Q: The target is the inhibitor of MCP methylation-like protein from Magnetococcales.

Target sequence: MMAERFLEALREAVQEIAETMLFTEVACGSWRQGGSPLAVAYSAVLGYSGNLRGSFALSAGEAGAMVLASALLGEERSQMDDEMEDAFCEMANMMAGGMQSRMESLLGPVKLSTPMVIQGAGHKVRSEKHYACISQDFSIAAQPFCVHIFYDIESLKSL

Starting minibinder: SNRSIKIYKEIKERFLKKYGKKYKGEDKDSPEYKEFEKKLKFIEDTMKRRAKELKEYEENLDNLEEIKPFPVETEKGIFRPILFVPKN

Computed backbone of the complex, before any changes:
């Protein structure tokens, strides 16, 4: 039930961003609980807090991260420089913000951290014992990317 | 930061360049024009919200809450990012 609400809000936010800001189609893939087996090269991560606490991660291989960042900047580059990394982080903020706006009537207002980028070929984002994790796969221009939503199980119970 | 807001300003400029001339002189009551206006408003509202978030973060540097890290598994071991969120 809660997972379905998170995923619906996320998918609608990503679709709206794709249509208005990226001018590129984004396709939804499968989703899962418990984290992603996908090894990636870049993750843009941020925290959120309110009635529900947790974190949000946008994860992609090098090609996927470049496609996302290039689309947001409106230009193509041959590598992930500082400006491309900033765009990738801003993408994560947009997705989290759009999701939060759609969830506000259910969860109340939520504050977001600034995003940070984690770089390293072959890294994996995992769930932790005290956090639930929902992962949604996407693709853009045939490049996969994944969004992870971590939420504190204890803060959810108090809702 | 100024770089984050610049991204949105450039998105808006590209949106207007791509679609603004198409709807120039169009019937403002048409579904097509209304959709154009809705999308433009979304870009503007997103930029405004982001600017507000950045201002609030900068004004609350002494009033932040640490969010428990999630693990990132790498070849060199497990990394746990530290994230900070403005308190309410």
């Amino acid at each position: 039930m809660m997972a379905e609400r998170f995923l619906e809000a996320l998918r609608e936010a990503v679709q709206e961003i794709a249509e208005t800001m990226l001018f590129t189609e984004v396709a939804c893939g499968s989703w899962r609980q418990g984290g992603s087996p996908l090894a990636v090269a870049y993750s843009a991560v941020l925290g959120y807090s309110g009635n529900l606490r947790g974190s949000f991660a946008l994860s992609a291989g090098e090609a996927g991260a470049m496609v996302l960042a290039s689309a947001l900047l409106g230009e193509e580059r041959s590598q992930m420089d500082d400006e491309m990394e900033d765009a990738f982080c801003e993408m994560a903020n947009m997705m989290a913000g759009g999701m939060q706006s759609r969830m506000e009537s259910l969860l109340g207002p939520v504050k977001l951290s600034t995003p940070m980028v984690i770089q390293g070929a072959g890294h994996k984002v995992r769930s932790e014992k005290h956090y639930a994790c929902i992962s949604q796969d996407f693709s853009i221009a045939a490049q996969p990317f994944c969004v992870h939503i971590f939420y504190d199980i204890e803060s959810l119970k108090s809702l | 930061s100024n770089r984050s807001i610049k991204i949105y300003k450039e998105i808006k400029e590209r949106f207007l360049k791509k679609y603004g001339k198409k709807y120039k002189g169009e019937d403002k009551d048409s579904p097509e024009y209304k959709e154009f206006e809705k999308k433009l408003k979304f870009i503007e509202d997103t930029m405004k919200r982001r600017a507000k978030e950045l201002k609030e973060y900068e004004e609350n540097l002494d009033n932040l809450e640490e969010i428990k890290p999630f693990p990132v598994e790498t070849e060199k071991g497990i990394f746990r990012p530290i994230l900070f969120v403005p308190k309410n």

A: Every structure and outcome here is computed by prediction, and none is measured.

Q: The first trial changes the binder's arginine 14 to valine and phenylalanine 15 to proline, in helix 1. Arg14 hydrogen-bonds to the backbone of the target's Leu72 and Leu73, and Phe15 rests on its Phe23. What happens?

A: Predicted binding is reduced. Neither new residue holds a steady contact, and the binder shifts. Valine cannot replace those hydrogen bonds, and proline may distort the helix.

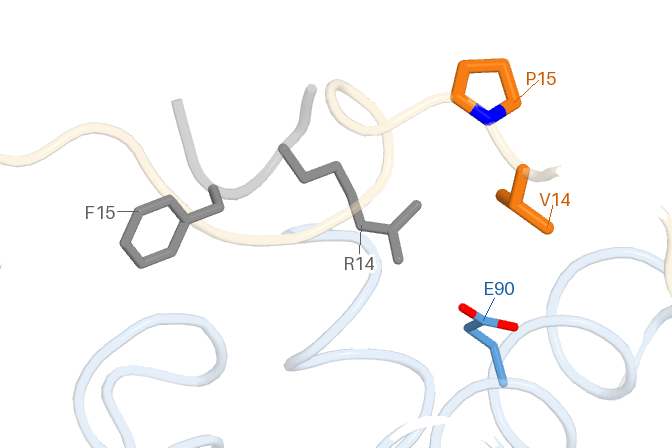
Arginine 14 to valine and phenylalanine 15 to proline, with the old binder overlaid on the new pose, old side chains gray, new ones orange and the target's Glu90 blue. In every panel, a dashed line is a polar contact in that particular model; the text follows the consensus of the predictions, so the two can differ.

Q: What about arginine 14 to tyrosine, with proline 81 to leucine? Pro81, in a loop, touches the target's Val45 and Ile118.

A: The design ranks far worse. Tyr14 lies against the target's Phe23 and Gly74 without the backbone hydrogen bonds, and Leu81 keeps only Ile118. Either loss could matter.

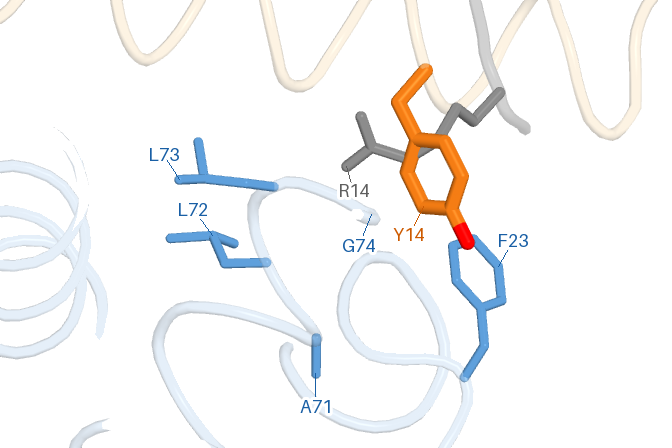
Arginine 14 to tyrosine, with the target's Phe23 and Ala71 through Gly74.

Q: Next come arginine 3 to isoleucine and tyrosine 19 to glutamine in helix 1, with lysine 39 to histidine and arginine 50 to isoleucine in helix 2. On the target, Arg3 pairs with Asp86, Tyr19 touches Phe23, Lys39 touches Thr20, and Arg50 bonds to Glu90 and Asn93.

A: Predicted affinity decreases sharply. His39 still meets Thr20, but Gln19 hardly reaches Phe23. Both salt bridges disappear, a likely cost, since isoleucine offers acidic partners no charge.

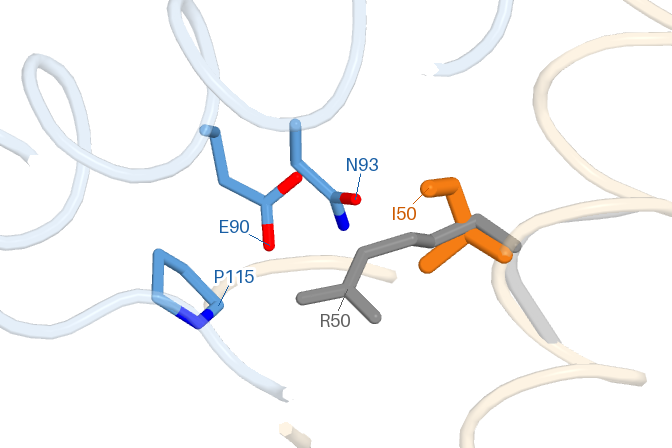
Arginine 50 to isoleucine, with the target's Glu90, Asn93 and Pro115.

Q: And arginine 50 to valine, with lysine 68 to glutamate? Lys68, in a loop, touches the target's Tyr131 and hydrogen-bonds to it through the binder's backbone.

A: The modelled interaction gets much weaker. Val50 only grazes Glu90 and Asn93, while Glu68 stays against Tyr131 without the bond. Losing the Glu90 salt bridge is again a plausible cause.

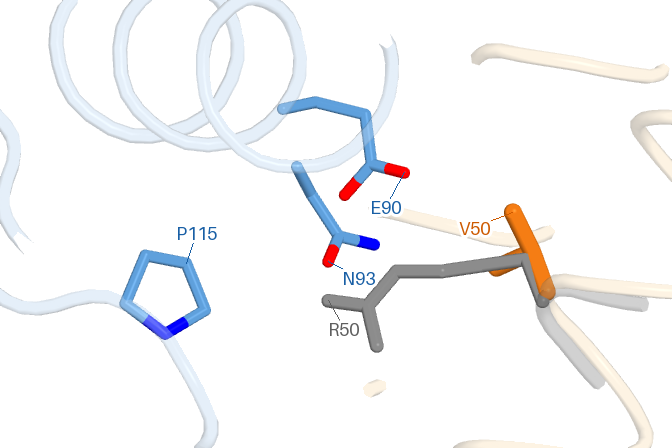
Arginine 50 to valine, with the target's Glu90, Asn93 and Pro115.

Q: Suppose isoleucine 11 goes to leucine and leucine 83 to tryptophan. Ile11, in helix 1, touches the target's Met21 and Leu72; Leu83, in strand 4, covers its Val45, Leu46, Gly47 and Met116.

A: The pair is predicted to be strongly deleterious. Leu11 keeps both partners, and Trp83 even adds Ser113 and a hydrogen bond to Val45's backbone. These contacts do not explain the drop, though the bulky ring may disturb the fit.

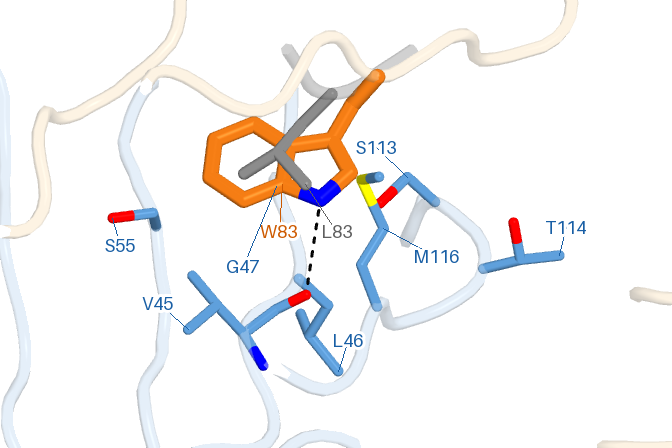
Leucine 83 to tryptophan, with target residues including Val45, Ser113 and Met116.

Q: How about glutamate 56 to tyrosine and proline 71 to tyrosine? Glu56, in helix 2, forms a salt bridge with the target's Lys111. Pro71, in strand 2, pairs backbones with its Arg126 and touches Ser127 and Glu128.

A: Predicted binding is improved, and this becomes the current lead. Tyr56 lies against Lys111, Tyr71 keeps proline's contacts, and the binder's Pro69 gains a backbone bond with Glu128. Longer backbone pairing may help, though neither edit is isolated.

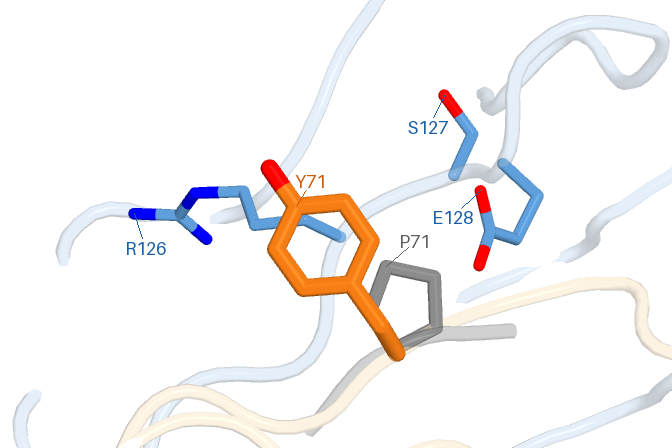
Proline 71 to tyrosine, with the target's Arg126, Ser127 and Glu128.

Q: On that lead, what of arginine 14 to histidine and isoleucine 43 to asparagine? Arg14 still bonds to the target's backbone, and Ile43, in helix 2, touches its Met21.

A: The design ranks worse. His14 retains only Gly74, probably being too short for arginine's bonds. Asn43 still meets Met21, but a polar amide may suit that greasy partner poorly.

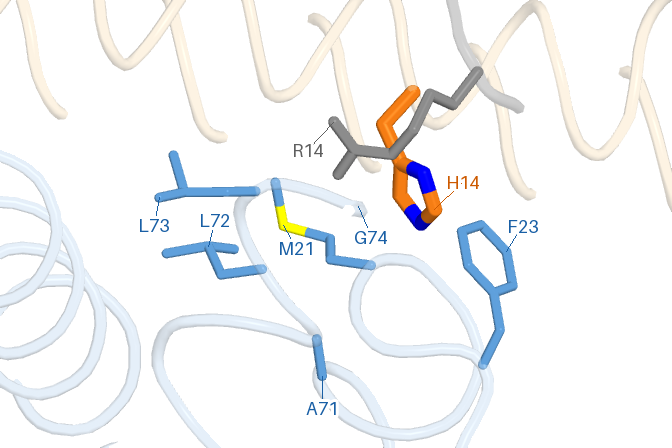
Arginine 14 to histidine, with target residues including Leu72, Leu73 and Gly74.

Q: Now take tyrosine 19 to lysine, lysine 39 to tyrosine, threonine 74 to glutamine and leucine 83 to arginine. The old residues meet the target's Phe23, Thr20, His123 and Met116 respectively, Thr74 only faintly from strand 2.

A: Predicted affinity decreases greatly. All four partners remain, Tyr39 adds a hydrogen bond to Glu19, and Arg83 adds one to Thr114's backbone. The cause is unclear, although a charge at 83 may sit badly on a hydrophobic patch.

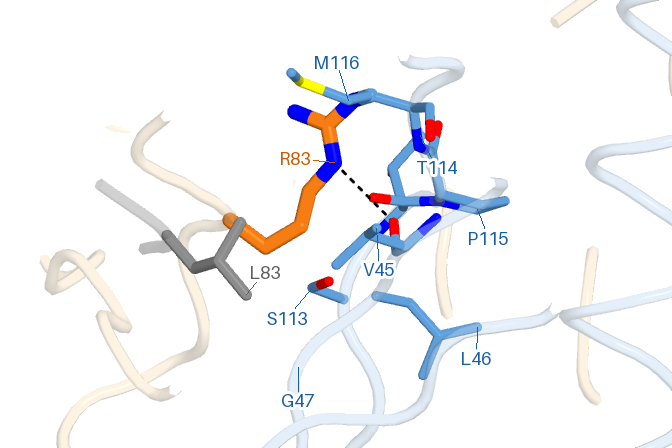
Leucine 83 to arginine, with target residues including Val45, Thr114 and Met116.

Q: What about leucine 83 to methionine, with isoleucine 67 to leucine? Leu83 touches the target's Met116, and Ile67, in strand 1, its Gly54.

A: The pair is predicted to be roughly neutral, so the lead stays. Met83 spreads over Val45, Leu46, Gly47 and Met116, while Leu67 moves to the target's Arg53. Similarly sized nonpolar side chains seem tolerated.

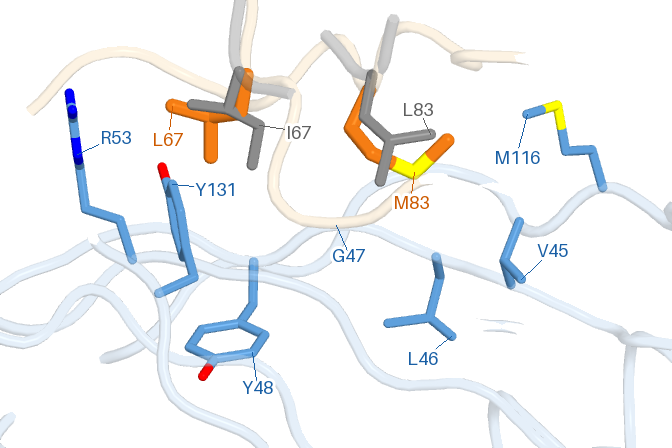
Leucine 83 to methionine and isoleucine 67 to leucine, with target residues including Val45, Arg53 and Met116.

Q: Next are arginine 49 to lysine and proline 86 to phenylalanine. Arg49, in helix 2, touches the target's Gly97. Pro86, in strand 4, touches its Lys111 and makes a backbone hydrogen bond to Ser49.

A: The modelled interaction gets stronger, and both edits join the current lead. Lys49 hydrogen-bonds to the target's Gln100, Phe86 keeps proline's contacts, and the binder's Phe84 gains a backbone bond to Ser113. Replacing proline may let the strand settle better, though Lys49 could also contribute.

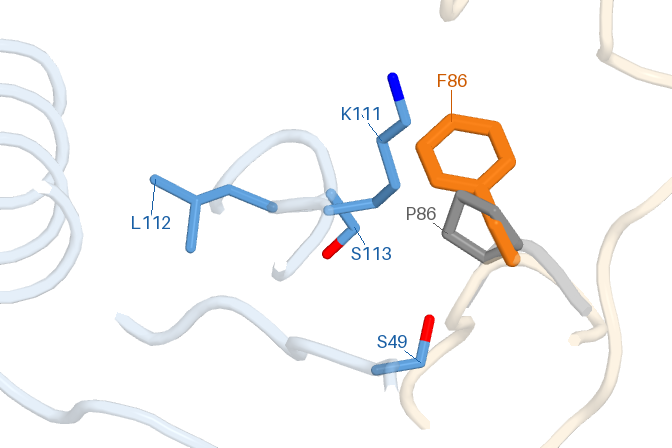
Proline 86 to phenylalanine, with the target's Ser49, Lys111, Leu112 and Ser113.

Q: And phenylalanine 42 to tyrosine, with tyrosine 57 to phenylalanine, both in helix 2? Phe42 covers the target's Glu16, Ile17, Thr20 and Met21, and Tyr57 touches its Thr114.

A: Predicted binding is essentially unchanged, and neither edit is kept. Tyr42 loses only Ile17, and Phe57 stays on Thr114. The rings probably matter more than the hydroxyls.

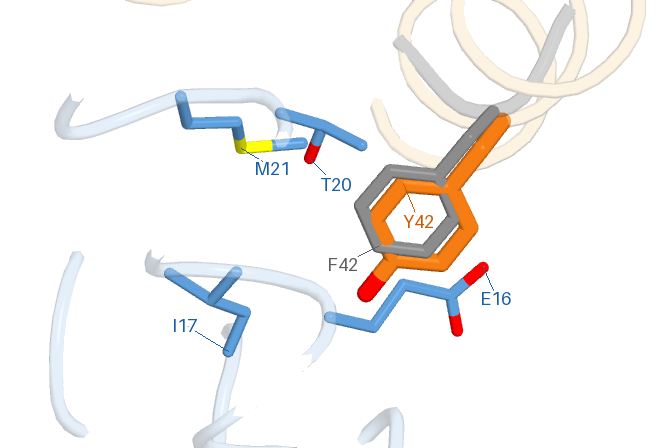
Phenylalanine 42 to tyrosine, with the target's Glu16, Ile17, Thr20 and Met21.

Q: Consider lysine 39 to glutamate, arginine 50 to tryptophan, tyrosine 56 to serine and glutamate 73 to histidine. The first three meet the target's Thr20, Glu90 and Lys111 respectively; Glu73, in strand 2, pairs backbones with its Lys124.

A: This ranks far worse. The prediction finds no reliable placement for the binder, so new contacts cannot be read. Removing Arg50's charge is one suspect among several.

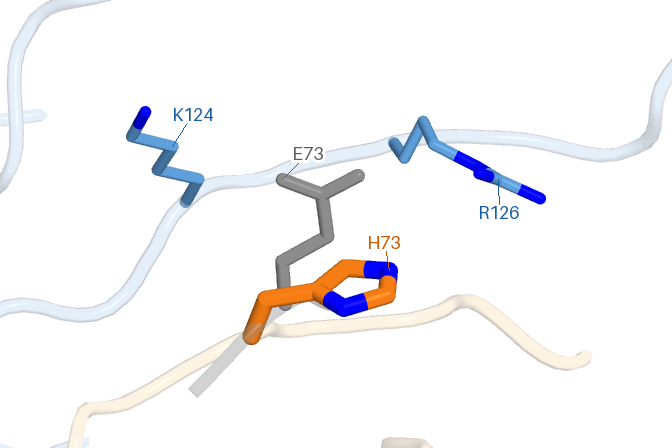
Glutamate 73 to histidine, with the target's Lys124 and Arg126.

Q: What follows from isoleucine 11 to valine, glutamate 53 to glutamine, tyrosine 57 to phenylalanine and lysine 68 to glutamine? On the target, Ile11 touches Met21 and Leu72, and Tyr57 touches Thr114. Glu53, in helix 2, only brushes Gln100 and Leu112, as Lys68 does Glu128 and Tyr131.

A: Predicted affinity increases, and all four enter the current lead. Gln53 hydrogen-bonds to the target's Asn93 and Ser113 backbone. Val11 keeps only Met21, while Phe57 and Gln68 change little. An amide can donate hydrogen bonds where glutamate cannot, a plausible but unproven source of the gain.

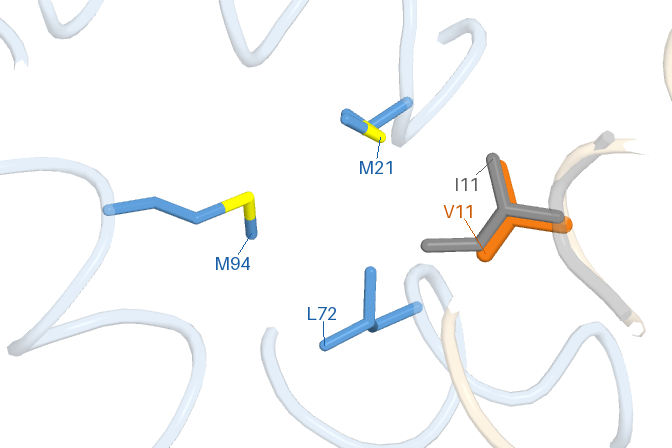
Isoleucine 11 to valine, with the target's Met21, Leu72 and Met94.

Q: What about two loop edits, arginine 80 to lysine and asparagine 88 to alanine? Arg80 forms a salt bridge with the target's Glu128, and Asn88 bonds to its Gly50 backbone.

A: The design ranks about the same, leaving the lead in place. Lys80 preserves the salt bridge, while Ala88 makes no lasting contact, suggesting that the terminal bond adds little.

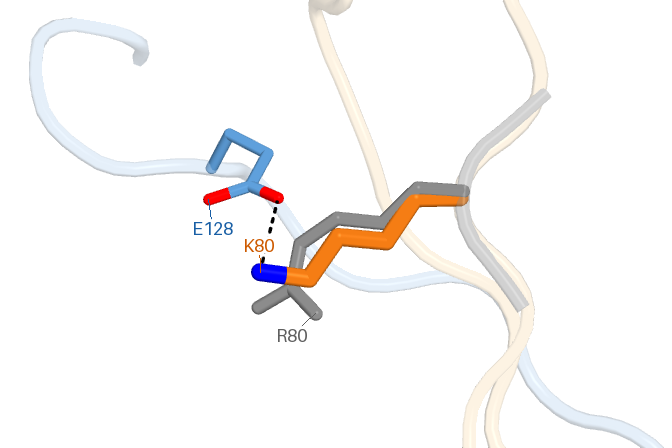
Arginine 80 to lysine, with the target's Glu128.

Q: And arginine 3 to serine, with arginine 50 to serine? They form salt bridges with the target's Asp86 and Glu90, and Arg50 also bonds to its Thr114.

A: Predicted binding is reduced. Each serine hydrogen-bonds to the same acid, but the Thr114 bond goes. Small neutral groups apparently cannot fully replace the charge pairs.

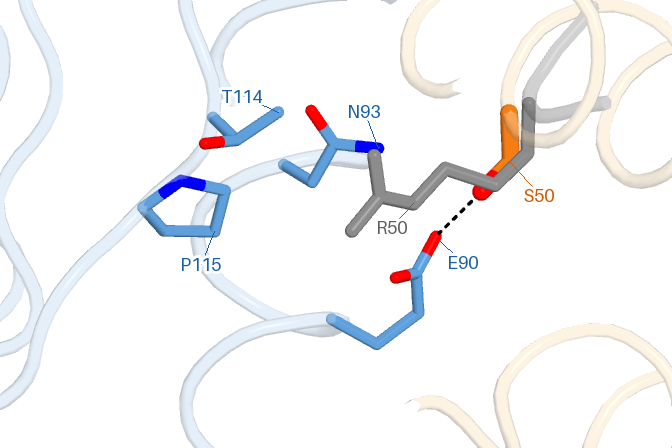
Arginine 50 to serine, with the target's Glu90, Asn93, Thr114 and Pro115.

Q: Take isoleucine 7 to arginine, arginine 14 to tyrosine, tyrosine 19 to aspartate and phenylalanine 84 to threonine. Ile7, in helix 1, touches the target's Leu72, Leu73, Asp86 and Ala87. Arg14 bonds to those leucines' backbone, Tyr19 touches Phe23, and Phe84's backbone, in strand 4, bonds to Ser113.

A: These edits are predicted to be strongly deleterious. Arg7 bonds to the backbone of Ala71 and Leu72, and Thr84 keeps its bond. However, Tyr14 touches only Phe23, Asp19 loses contact, and the binder's Ile43 and Thr46 leave Met21. Poorer hydrophobic packing and the loss of Arg14 probably outweigh the new bonds.

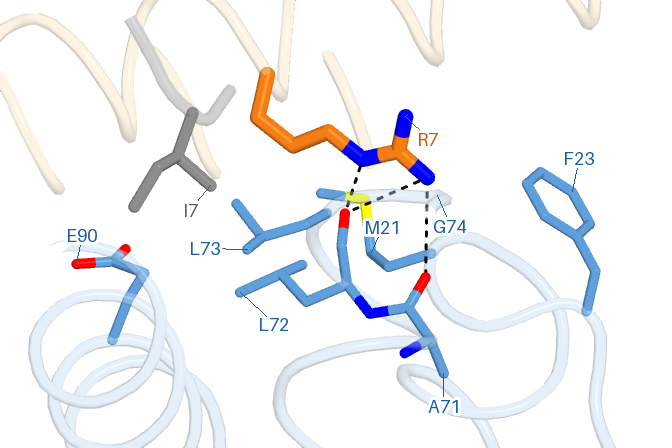
Isoleucine 7 to arginine, with target residues including Ala71, Leu72 and Leu73.

Q: Which design is best overall?

A: The lead carrying Val11, Lys49, Gln53, Tyr56, Phe57, Gln68, Tyr71 and Phe86 ranks far better than the start, with a confidently predicted interface.

Its sequence: SNRSIKIYKEVKERFLKKYGKKYKGEDKDSPEYKEFEKKLKFIEDTMKKRAKQLKYFEENLDNLEEIQPFYVETEKGIFRPILFVFKN

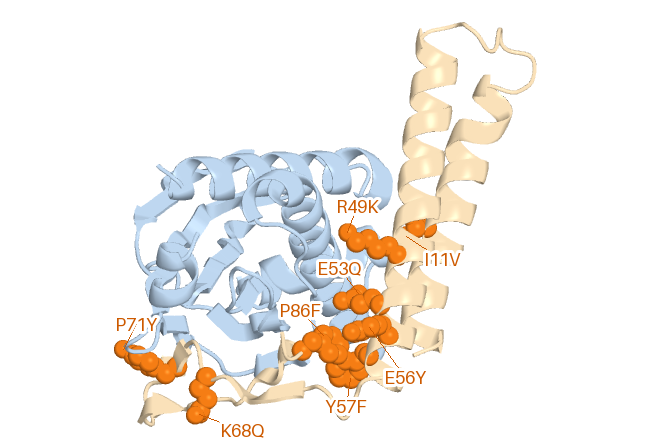
The final complex, with the target pale blue, the binder pale orange and side chains that differ from the start as orange spheres.

Q: What does this target want from a binder?

A: The edits all come in groups, so single-position lessons are inferences. Against the target's helices, the predictions favor nonpolar or aromatic side chains at binder positions 7, 11, 15, 19, 42 and 43, covering Met21, Phe23, Leu72 and Leu73. They favor arginine at 14 for the target's backbone, at 50 for Glu90 and, less certainly, at 3 for Asp86. Glutamine suits 53, and aromatic rings suit 56 and 57.

Along the target's strands and loops, they favor backbone hydrogen bonds from binder positions 69, 71, 73, 84 and 86, with aromatic residues in place of proline at 71 and 86. Leucine or methionine fits 83, and either arginine or lysine at 80 pairs with Glu128.

They argue against replacing Arg14 or Arg50, putting proline at 15, putting tryptophan or arginine at 83, and trading hydrophobic packing for extra hydrogen bonds.